The site considered here, on a DUF3558 domain-containing protein from Alloactinosynnema sp. L-07, posed a problem of mixed chemistry. Its strands placed aliphatic side chains close to charged ones, and its loops were rich in glycine, proline and polar residues. A nanobody had to cover the nonpolar patches without leaving nearby charges and backbone groups stripped of water and unpartnered. All structures and binding effects described below came from computation, and none represents an experimental measurement.

Target sequence: MWRSWAWSVLFLVASCSSTVTATPIPSTPIVETAGPGIYRVPDDRPMLCDTISYAALKDLQGEPNGKPEITKTGSDPATVSGVRCAQQLDGGLISTHISFWTKVETARSQYDHHRDDVDKEEGKMTERPGIGTQAYALEHKLGGPTSPILQMQVQDSNAFLKLRLITDKPTEYTPDEINALFDAMGAFAKDVLAELPKA

Starting nanobody sequence: QVQLQESGGGLVQAGGSLRLSCAASGRTSSLWWMGWFRQAPGTEREFVAAIKLKSDTTYYADSVKGRFTISIDKAKNTVYLQMNSLKPEDTAVYYCAAYEIRPSEEPTNYWGQGTQVTVSS

Co-folded model of the target and the binder:
Amino acid sequence: MWRSWAWSVLFLVASCSSTVTATPIPSTPIVETAGPGIYRVPDDRPMLCDTISYAALKDLQGEPNGKPEITKTGSDPATVSGVRCAQQLDGGLISTHISFWTKVETARSQYDHHRDDVDKEEGKMTERPGIGTQAYALEHKLGGPTSPILQMQVQDSNAFLKLRLITDKPTEYTPDEINALFDAMGAFAKDVLAELPKA
Amino acid sequence: QVQLQESGGGLVQAGGSLRLSCAASGRTSSLWWMGWFRQAPGTEREFVAAIKLKSDTTYYADSVKGRFTISIDKAKNTVYLQMNSLKPEDTAVYYCAAYEIRPSEEPTNYWGQGTQVTVSS
């Protein structure tokens, strides 16, 4: 019987001698906890709907069809201003509600409030790190006959995104299909944040 | 609102055929798909077939693939289910369904009254 076990012990010792002068791993980005934040409310909020790229949703939901339905939101501009863009896709409807808060701490408080208010009976909630400062996904069981309504909420600085995807698939989704849709929605959210006007 | 009117159910011998019809009326321009579900006594309602109204893409439950065909007459807003090679396990109440999506509103499900299909052995 040849000595594979003794070889394992030698490799463990040799592994300890390896030193890596790696490029410094970037430190955690500075996350603002207060102040006006990095996102600027545009003078023409409805124009934001024209800037949204749906490329991240293309593989699962296809191309956008027609123009979005646009709703201005936020009744008190001293606190919040926003816009909702409801865009029909080949495979469903994606609603993107973009809110600009005048203070980062208020945007965070609104995110925390919505997250804490999620009723367990409304659906299944999961946190989604790596999208803005914080994000969660929510699978509502109140969708179509076989389709849930998929939601994602993202807070980043003074911006708060609420995404709502309604799909036209008449058959039941598997958990893997739901996760793939949430992954696509997360990538879409990152693309939306990247294009928001900055101060 | 959308109303769904079903017809075509009945009694048929195993191996036979039936054709179900579902006529949609009212506000039909926002319908995304129409289809058929069925429910046998003591079971949950199950998906049978559907057709997307924009693309004509069709969907079938595995249990009916190759035997059932869904189609649409868009001029009549009527969806058909051609059921061939019927088996006793196809016995159920068949429901027409429609799914409406409008921007800024909750999606809406519409159901027909149901039509009985009985397949005798």
């Amino acid at each position: 019987m040849w000595r594979s076990w003794a070889w394992s012990v030698l490799f463990l010792v040799a592994s300890c001698s390896s030193t890596v002068t790696a490029t410094p791993i970037p430190s955690t980005p500075i996350v603002e906890t207060a102040g006006p934040g990095i996102y600027r409310v545009p003078d023409d909020r409805p124009m934001l709907c024209d800037t949204i790229s749906y490329a991240a949703l293309k593989d699962l939901q296809g191309e956008p069809n027609g123009k979005p339905e646009i709703t201005k939101t936020g009744s008190d501009p001293a606190t919040v201003s926003g816009v909702r863009c409801a865009q029909q896709l080949d495979g469903g409807l994606i609603s993107t509600h973009i809110s600009f808060w005048t203070k980062v701490e208020t945007a965070r408080s609104q995110y925390d409030h919505h997250r804490d208010d999620v009723d367990k009976e409304e659906g299944k909630m999961t946190e989604r790190p790596g999208i803005g400062t914080q994000a969660y996904a929510l699978e509502h069981k109140l969708g179509g006959p076989t389709s849930p309504i998929l939601q994602m909420q993202v807070q980043d600085s003074n911006a708060f995104l609420k995404l709502r995807l309604i799909t036209d698939k008449p058959t039941e989704y598997t958990p893997d299909e739901i996760n793939a849709l949430f992954d696509a929605m997360g990538a879409f959210a990152k693309d939306v944040l990247a294009e928001l006007p900055k101060a | 609102q959308v109303q769904l009117q079903e017809s075509g159910g009945g009694l048929v011998q195993a191996g036979g055929s039936l054709r179900l019809s579902c006529a949609a009326s009212g506000r039909t321009s926002s319908l995304w798909w129409m289809g058929w579900f069925r429910q046998a006594p003591g079971t949950e309602r199950e998906f049978v077939a559907a057709i997307k109204l924009k693309s004509d893409t069709t969907y079938y439950a595995d249990s009916v693939k190759g035997r059932f065909t869904i189609s649409i007459d868009k001029a009549k807003n009527t969806v058909y289910l051609q059921m061939n090679s019927l088996k006793p396990e196809d016995t159920a109440v068949y429901y027409c369904a429609a799914y409406e999506i409008r921007p800024s509103e909750e999606p809406t499900n519409y159901w027909g009254q149901g039509t009985q299909v009985t397949v005798s052995s």

Residues were numbered sequentially along each chain, without an antibody numbering scheme. In the starting model, the nanobody's CDR1, CDR2 and framework met the target loops around Gly92, Pro145 and Asp168 to Thr171, while CDR3 reached across the strands bearing Glu69, Leu93, Arg164 and Ile166. Each mutant was made from, and compared with, the best design so far, called the reference. The starting nanobody was the first reference.

## Mutant 1: W32Y

W32Y, in CDR1, was predicted to be severely damaging. The nanobody's Trp32 had rested against Gln88, Gly92 and Asp168 of the target, whereas the tyrosine mutant could not be placed reliably. Tyrosine is also aromatic, but its smaller ring may have failed to span the two target loops.

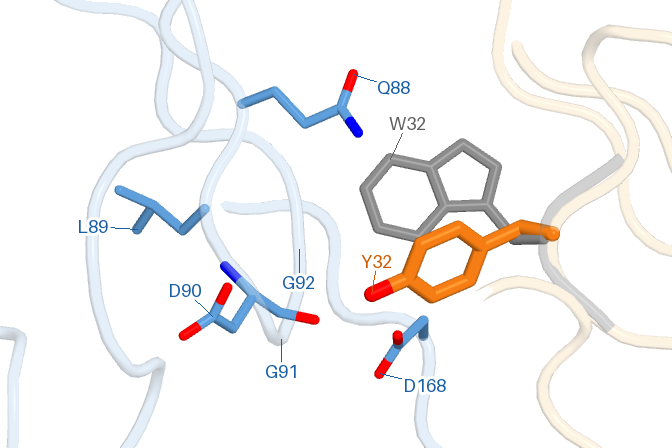
W32Y on the reference pose near target Gln88 to Gly92 and Asp168, with the old side chain gray, the new one orange and target residues blue. Each close-up shows one of several predicted models, with close polar atoms joined by dashes; only those that persist from model to model count as bonds in the text.

## Mutant 2: Y99H

In CDR3, Y99H was likewise predicted to be highly damaging. Tyr99 had only grazed the target's Ile166 and Thr167, yet histidine left the binding mode uncertain. Such light contact did not explain the loss, although the larger ring may have helped to support the CDR3 loop.

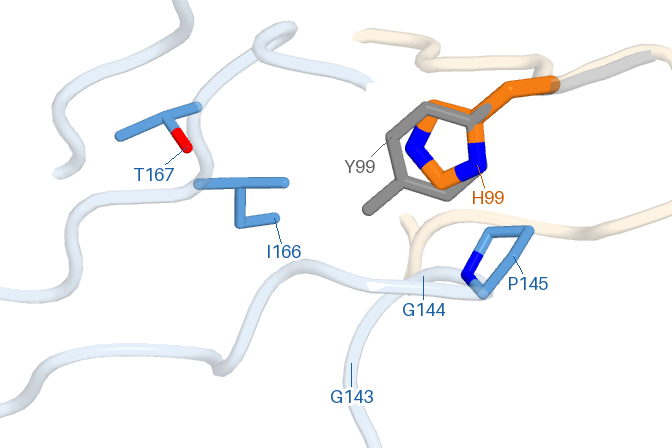
Y99H on the reference pose, with target Gly143 to Pro145, Ile166 and Thr167.

## Mutant 3: R102Y/E105M

The CDR3 pair R102Y/E105M was predicted to be damaging. Arg102 had brushed the target's Leu93 and Glu105 had no consistent partner, so the contacts offered little reason why the mutant lacked a dependable pose. Both substitutions replaced a charge with a more hydrophobic group, and their effects could not be separated.

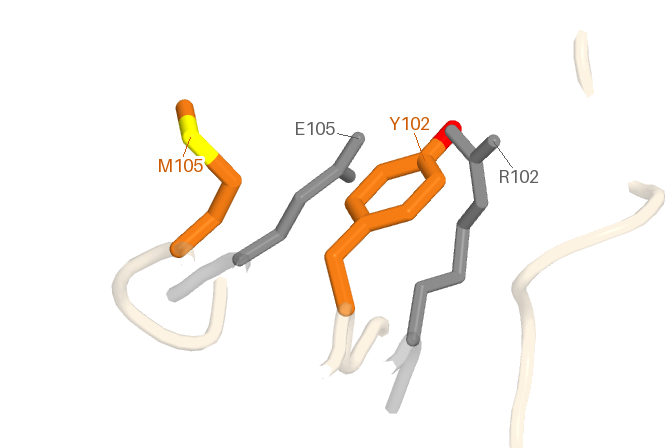
R102Y/E105M, with no target residue near enough to be drawn.

## Mutant 4: I101Q

The prediction for I101Q was strongly damaging. Ile101 of CDR3 had packed against the target's Leu93 and Ile166, and no convincing complex emerged with glutamine. An amide pressed onto aliphatic side chains gives up water without gaining hydrogen bonds, which probably made it a poor match for this patch.

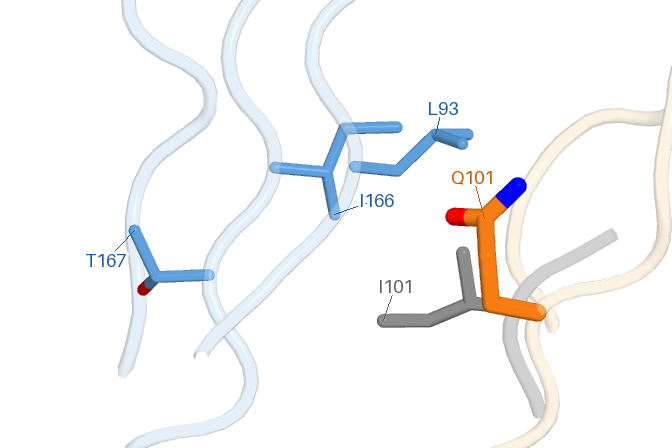
I101Q on the reference pose, with target Leu93, Ile166 and Thr167.

## Mutant 5: Y99K/N109S

Combining Y99K/N109S in CDR3 was predicted to be very damaging. Tyr99 had lain at the edge of the target's Ile166 and Thr167, and Asn109 against its Pro145, but the mutant's position was unresolved. Since Y99H had been harmful alone, losing the tyrosine was a plausible cause, though the shorter serine could also have contributed.

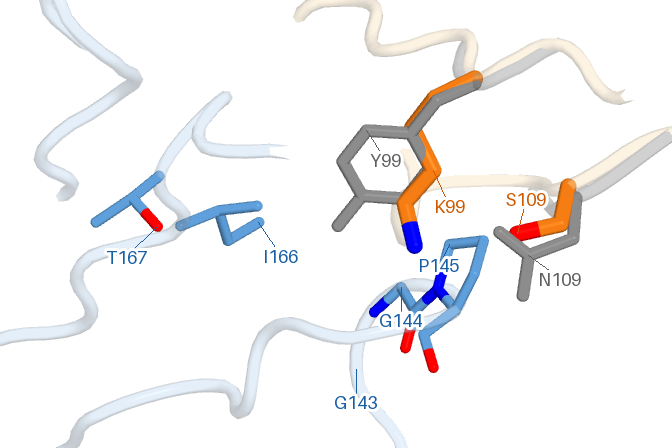
Y99K/N109S on the reference pose, with target Gly143 to Pro145, Ile166 and Thr167.

## Mutant 6: A50I

A50I, in CDR2, was predicted to be severely damaging. The methyl group of Ala50 had met the target's Pro170, and with isoleucine the model found no trustworthy arrangement. Both side chains are nonpolar, so the likelier difficulty was a bulky, branched group crowding the proline ring.

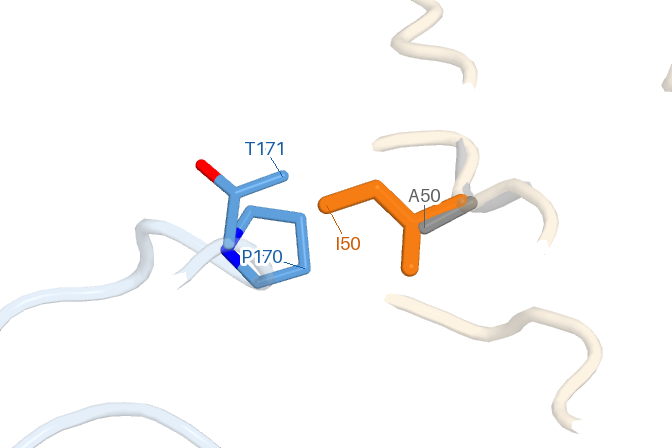
A50I on the reference pose, with target Pro170 and Thr171.

## Mutant 7: A50G

At the same position, A50G was also predicted to be severely damaging. Glycine removed the methyl group that had touched the target's Pro170, and the pose again became uncertain. Together, the two mutants suggested a space closely fitted to alanine, although glycine may also have loosened the nanobody's backbone.

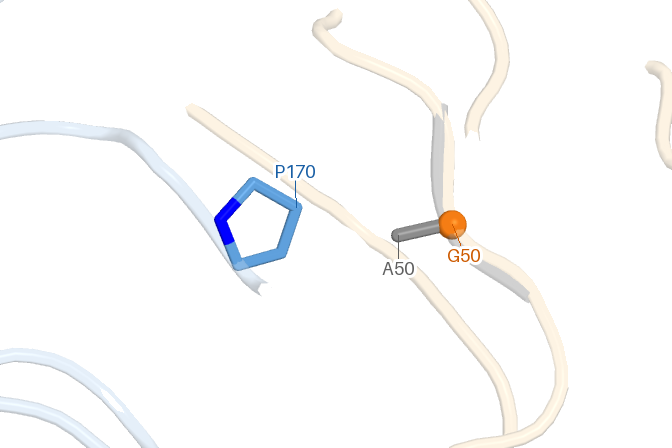
A50G on the reference pose, with target Pro170.

## Mutant 8: K52H

A strongly damaging effect was predicted for K52H. Lys52 of CDR2 had packed against the target's Asp168 and formed a salt bridge with it, while the histidine mutant had no well-defined placement. Histidine is shorter and mostly uncharged at neutral pH, so it probably could not replace that ion pair.

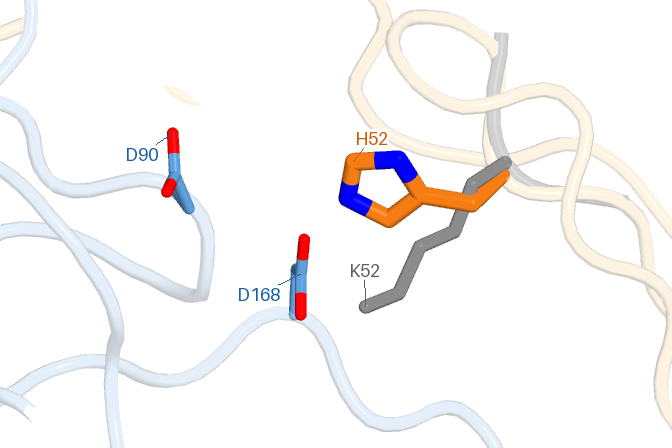
K52H on the reference pose, with target Asp90 and Asp168.

## Mutant 9: I101V/P107S

The double substitution I101V/P107S was predicted to be highly damaging. In CDR3, Ile101 had covered the target's Leu93 and Ile166, and Pro107 its Ile149 and Ile166. The mutant gave no credible pose. Both changes withdrew nonpolar surface from around Ile166, a reasonable explanation, but neither could be blamed individually.

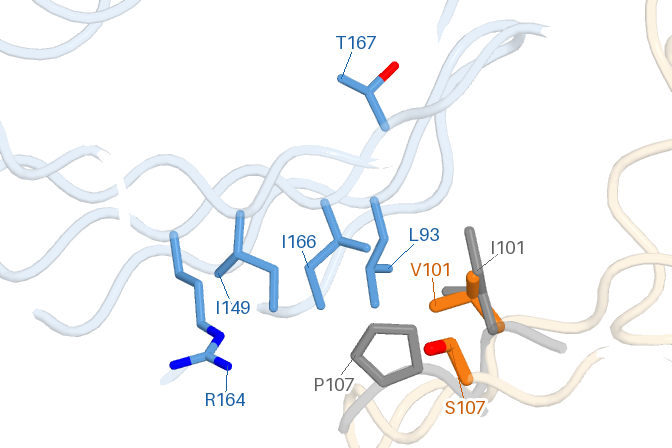
I101V/P107S, with target Leu93, Ile149, Arg164, Ile166 and Thr167.

## Mutant 10: W33Y

W33Y, in CDR1, was predicted to be damaging. Trp33 had packed against the target's Pro145, Asp168 and Pro170, and tyrosine left the complex poorly defined. Proline rings pack well on aromatic faces, and the broad indole presumably covered this stretch better than a single ring could.

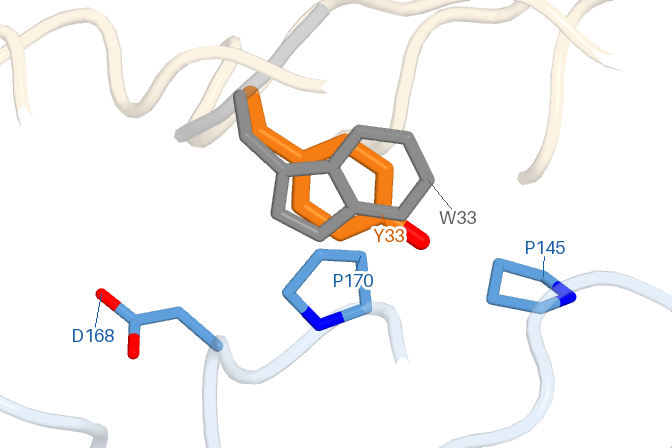
W33Y, with target Pro145, Asp168 and Pro170.

## Mutant 11: Y99N/E106Q

For Y99N/E106Q, both in CDR3, the prediction was again damaging. The mutant could not be positioned with confidence. It lacked both the ring of Tyr99, which had skirted the target's Ile166 and Thr167, and the charge of Glu106, which had paired with the target's Arg164. Either loss could have been responsible.

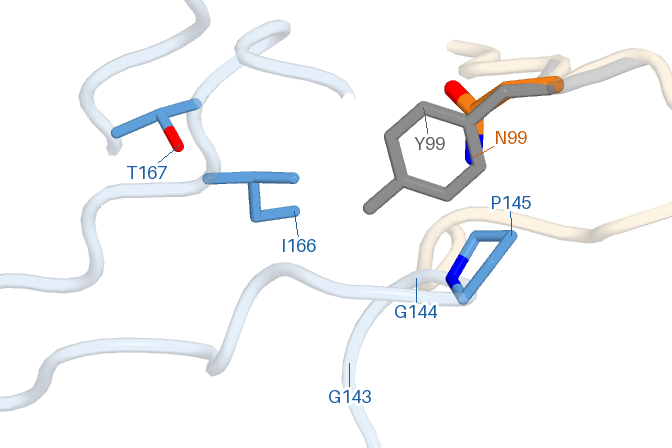
Y99N on the reference pose, with target Gly143 to Pro145, Ile166 and Thr167.

## Mutant 12: N109L

N109L, in CDR3, was predicted to be advantageous and became the reference. Asn109 had packed against the target's Pro145, whereas leucine made only glancing contact with Thr146, and the nanobody's Trp33 also lost its packing on Pro145. These contacts did not account for the gain. One possibility was that a nonpolar side chain was easier to shield from water beside this loop than an amide.

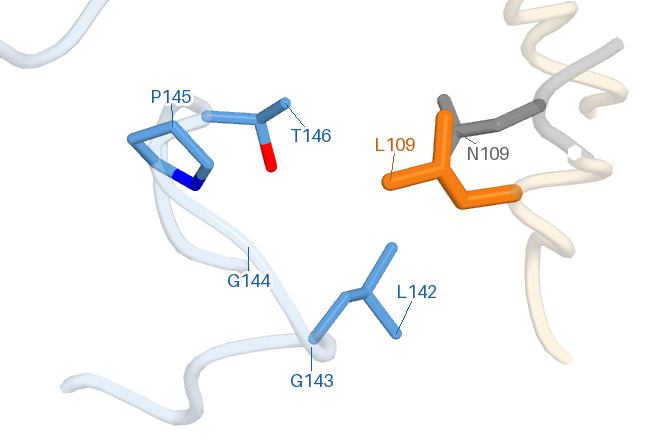
N109L, with the target loop from Leu142 to Thr146.

## Mutant 13: P107V

P107V was predicted to be strongly advantageous and was carried forward with N109L. Pro107 had touched the target's Ile149 and Ile166, while valine packed on Ile166 alone. The larger changes lay elsewhere in CDR3. Glu105 gained a salt bridge to the target's Arg84 and a hydrogen bond to its Ser95, and the backbone of Pro103 formed a hydrogen bond with Arg84. Meanwhile, Glu106 gave up its salt bridge to the target's Arg164, and Trp33 lost a contact it had acquired with Thr146.

Proline restricts backbone geometry, so replacing it may have let CDR3 settle against the strands. Valine also preserved nonpolar packing, which the serine of mutant 9 would have provided less well.

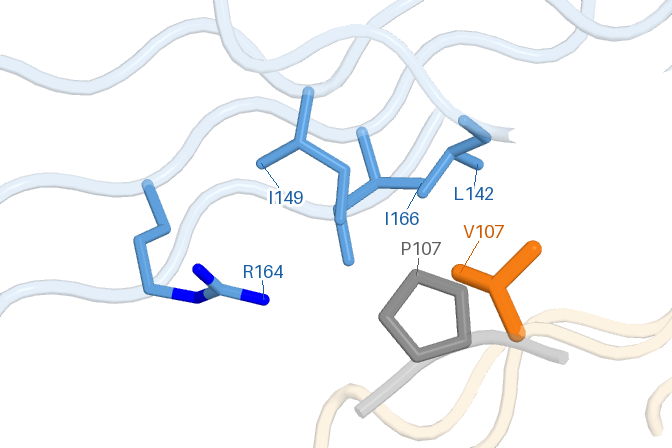
P107V, with target Leu142, Ile149, Arg164 and Ile166.

## Mutant 14: W32R/P103L

W32R/P103L was predicted to be advantageous, and both substitutions entered the reference. In CDR1, Arg32 gave up the tryptophan's packing on the target's Gln88 but stayed against Gly92 and Asp168. It added a salt bridge to Asp168 and hydrogen bonds to the backbone of Leu89 and Asp90. In CDR3, Leu103 kept the proline's packing on the target's Glu69 and its backbone hydrogen bond to Arg84, and extended onto Ala86 and Gln88. The nanobody's Tyr99 and Ile101 also came to pack on Asp168, and Trp33 formed a hydrogen bond with that residue's backbone.

Arginine offers a reach and positive charge that the tyrosine of mutant 1 lacked, and these plausibly suited the acidic loops. Leucine supplied more nonpolar surface over the strands. Neither was tested alone, so the gain belonged to the pair.

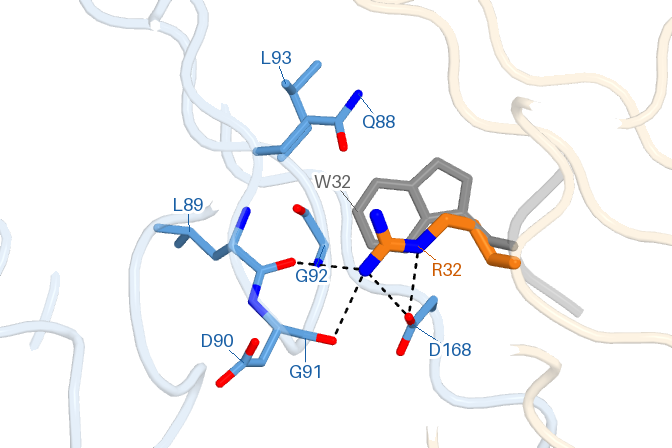
W32R, with target Gln88 to Leu93 and Asp168.

## Mutant 15: L109Y

L109Y was predicted to be tolerated, with essentially no change, and the reference kept leucine. By this stage Leu109 packed on the target's Pro145 and Thr146. Tyrosine lay against Gly144 and Pro145 and hydrogen-bonded to the side chain and backbone of Thr146, but the nanobody's Tyr99 lost its packing on that threonine. The new bonds may simply have offset the lost packing and the bonds to water they replaced.

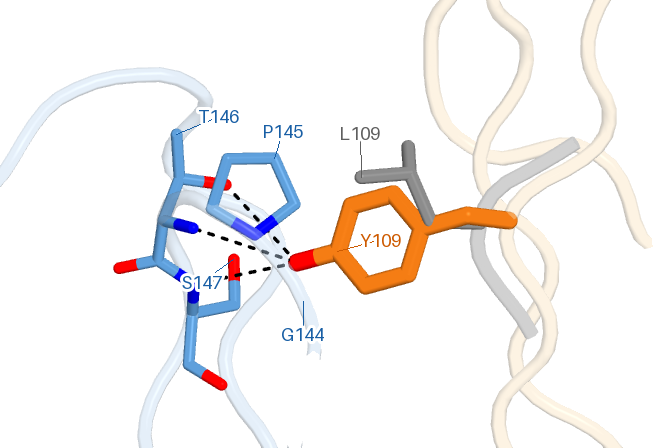
L109Y, with target Gly144 to Ser147.

## Mutant 16: Y99D/R102D

The CDR3 pair Y99D/R102D was predicted to be severely damaging. In the reference, Tyr99 packed on the target's Thr146 and Asp168, while Arg102 only brushed Leu93. The mutant had no reliable pose. Placing a carboxylate near Asp168 probably added repulsion to the loss of the ring, although the charge reversal at position 102 could have shared the blame.

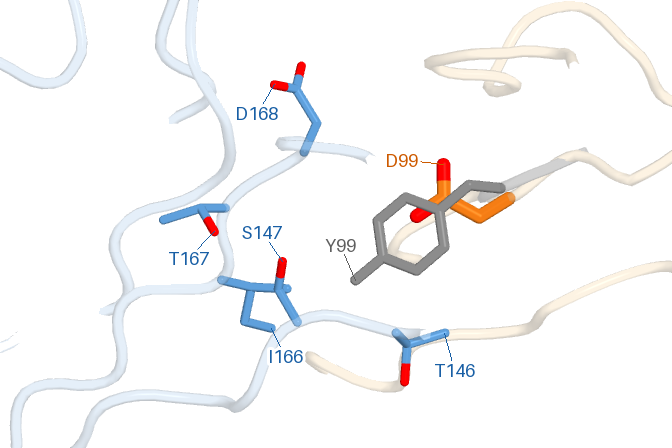
Y99D on the reference pose, with target Thr146, Ser147 and Ile166 to Asp168.

## Mutant 17: Y59E/V107Y

Y59E/V107Y was predicted to be tolerated but brought no clear gain, so it was not adopted. In CDR2, Glu59 exchanged the tyrosine's packing on the target's Pro170 and Thr171 for a salt bridge to Lys169 and a hydrogen bond to Thr171. In CDR3, Tyr107 kept the contacts that valine now made with the target's Leu142 and Ile166, and added Ile149. Framework Phe47 gained packing on Pro170, while Lys52 lost its packing on Asp168 and Glu105 its packing on Ile166. Gains and losses appeared to balance, though either substitution could have masked the other's effect.

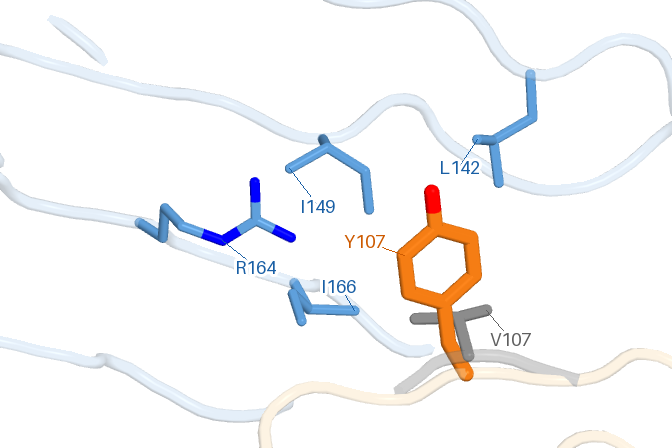
V107Y, with target Leu142, Ile149, Arg164 and Ile166.

## The resulting design

The best design was mutant 14, which carried W32R/P103L/P107V/N109L. It was predicted to be far better than the starting nanobody, and its interface was modelled with confidence.

Final nanobody sequence: QVQLQESGGGLVQAGGSLRLSCAASGRTSSLRWMGWFRQAPGTEREFVAAIKLKSDTTYYADSVKGRFTISIDKAKNTVYLQMNSLKPEDTAVYYCAAYEIRLSEEVTLYWGQGTQVTVSS

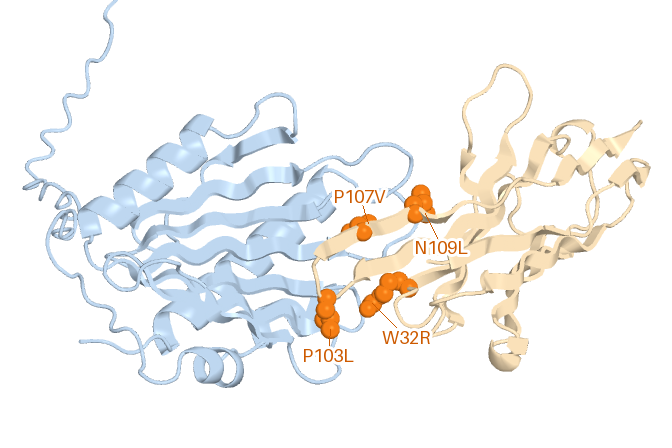
The whole final complex, with the target pale blue, the nanobody pale orange and the side chains that differ from the start as orange spheres.

## What the predictions favored

At the target's Asp168, the predictions favored long, positively charged side chains: Lys52, and Arg32 as introduced alongside Leu103. Around the target's Pro170 and Thr171, they favored a broad Trp33 and a small Ala50, supported by Phe47 and Tyr59. The target's Pro145 loop was covered by framework Phe37 and Trp111 and by a large residue at position 109, either leucine or tyrosine.

On the strands, the hydrophobic patch formed by the target's Leu93 and Ile166 called for Ile101 and a nonpolar residue at position 107, where valine clearly outperformed proline. Leu103 covered the target's Glu69, Ala86 and Gln88, and Glu105 supplied a negative charge for its Arg84 and Arg164.

The predictions argued against polar residues on the hydrophobic patch, either enlarging or removing the side chain of Ala50, tyrosine at positions 32 or 33, and histidine at position 52. Every mutant that replaced Tyr99 also fared worse, even when that residue made little visible contact. Additional hydrogen bonds or salt bridges did not guarantee a predicted gain when packing was lost elsewhere.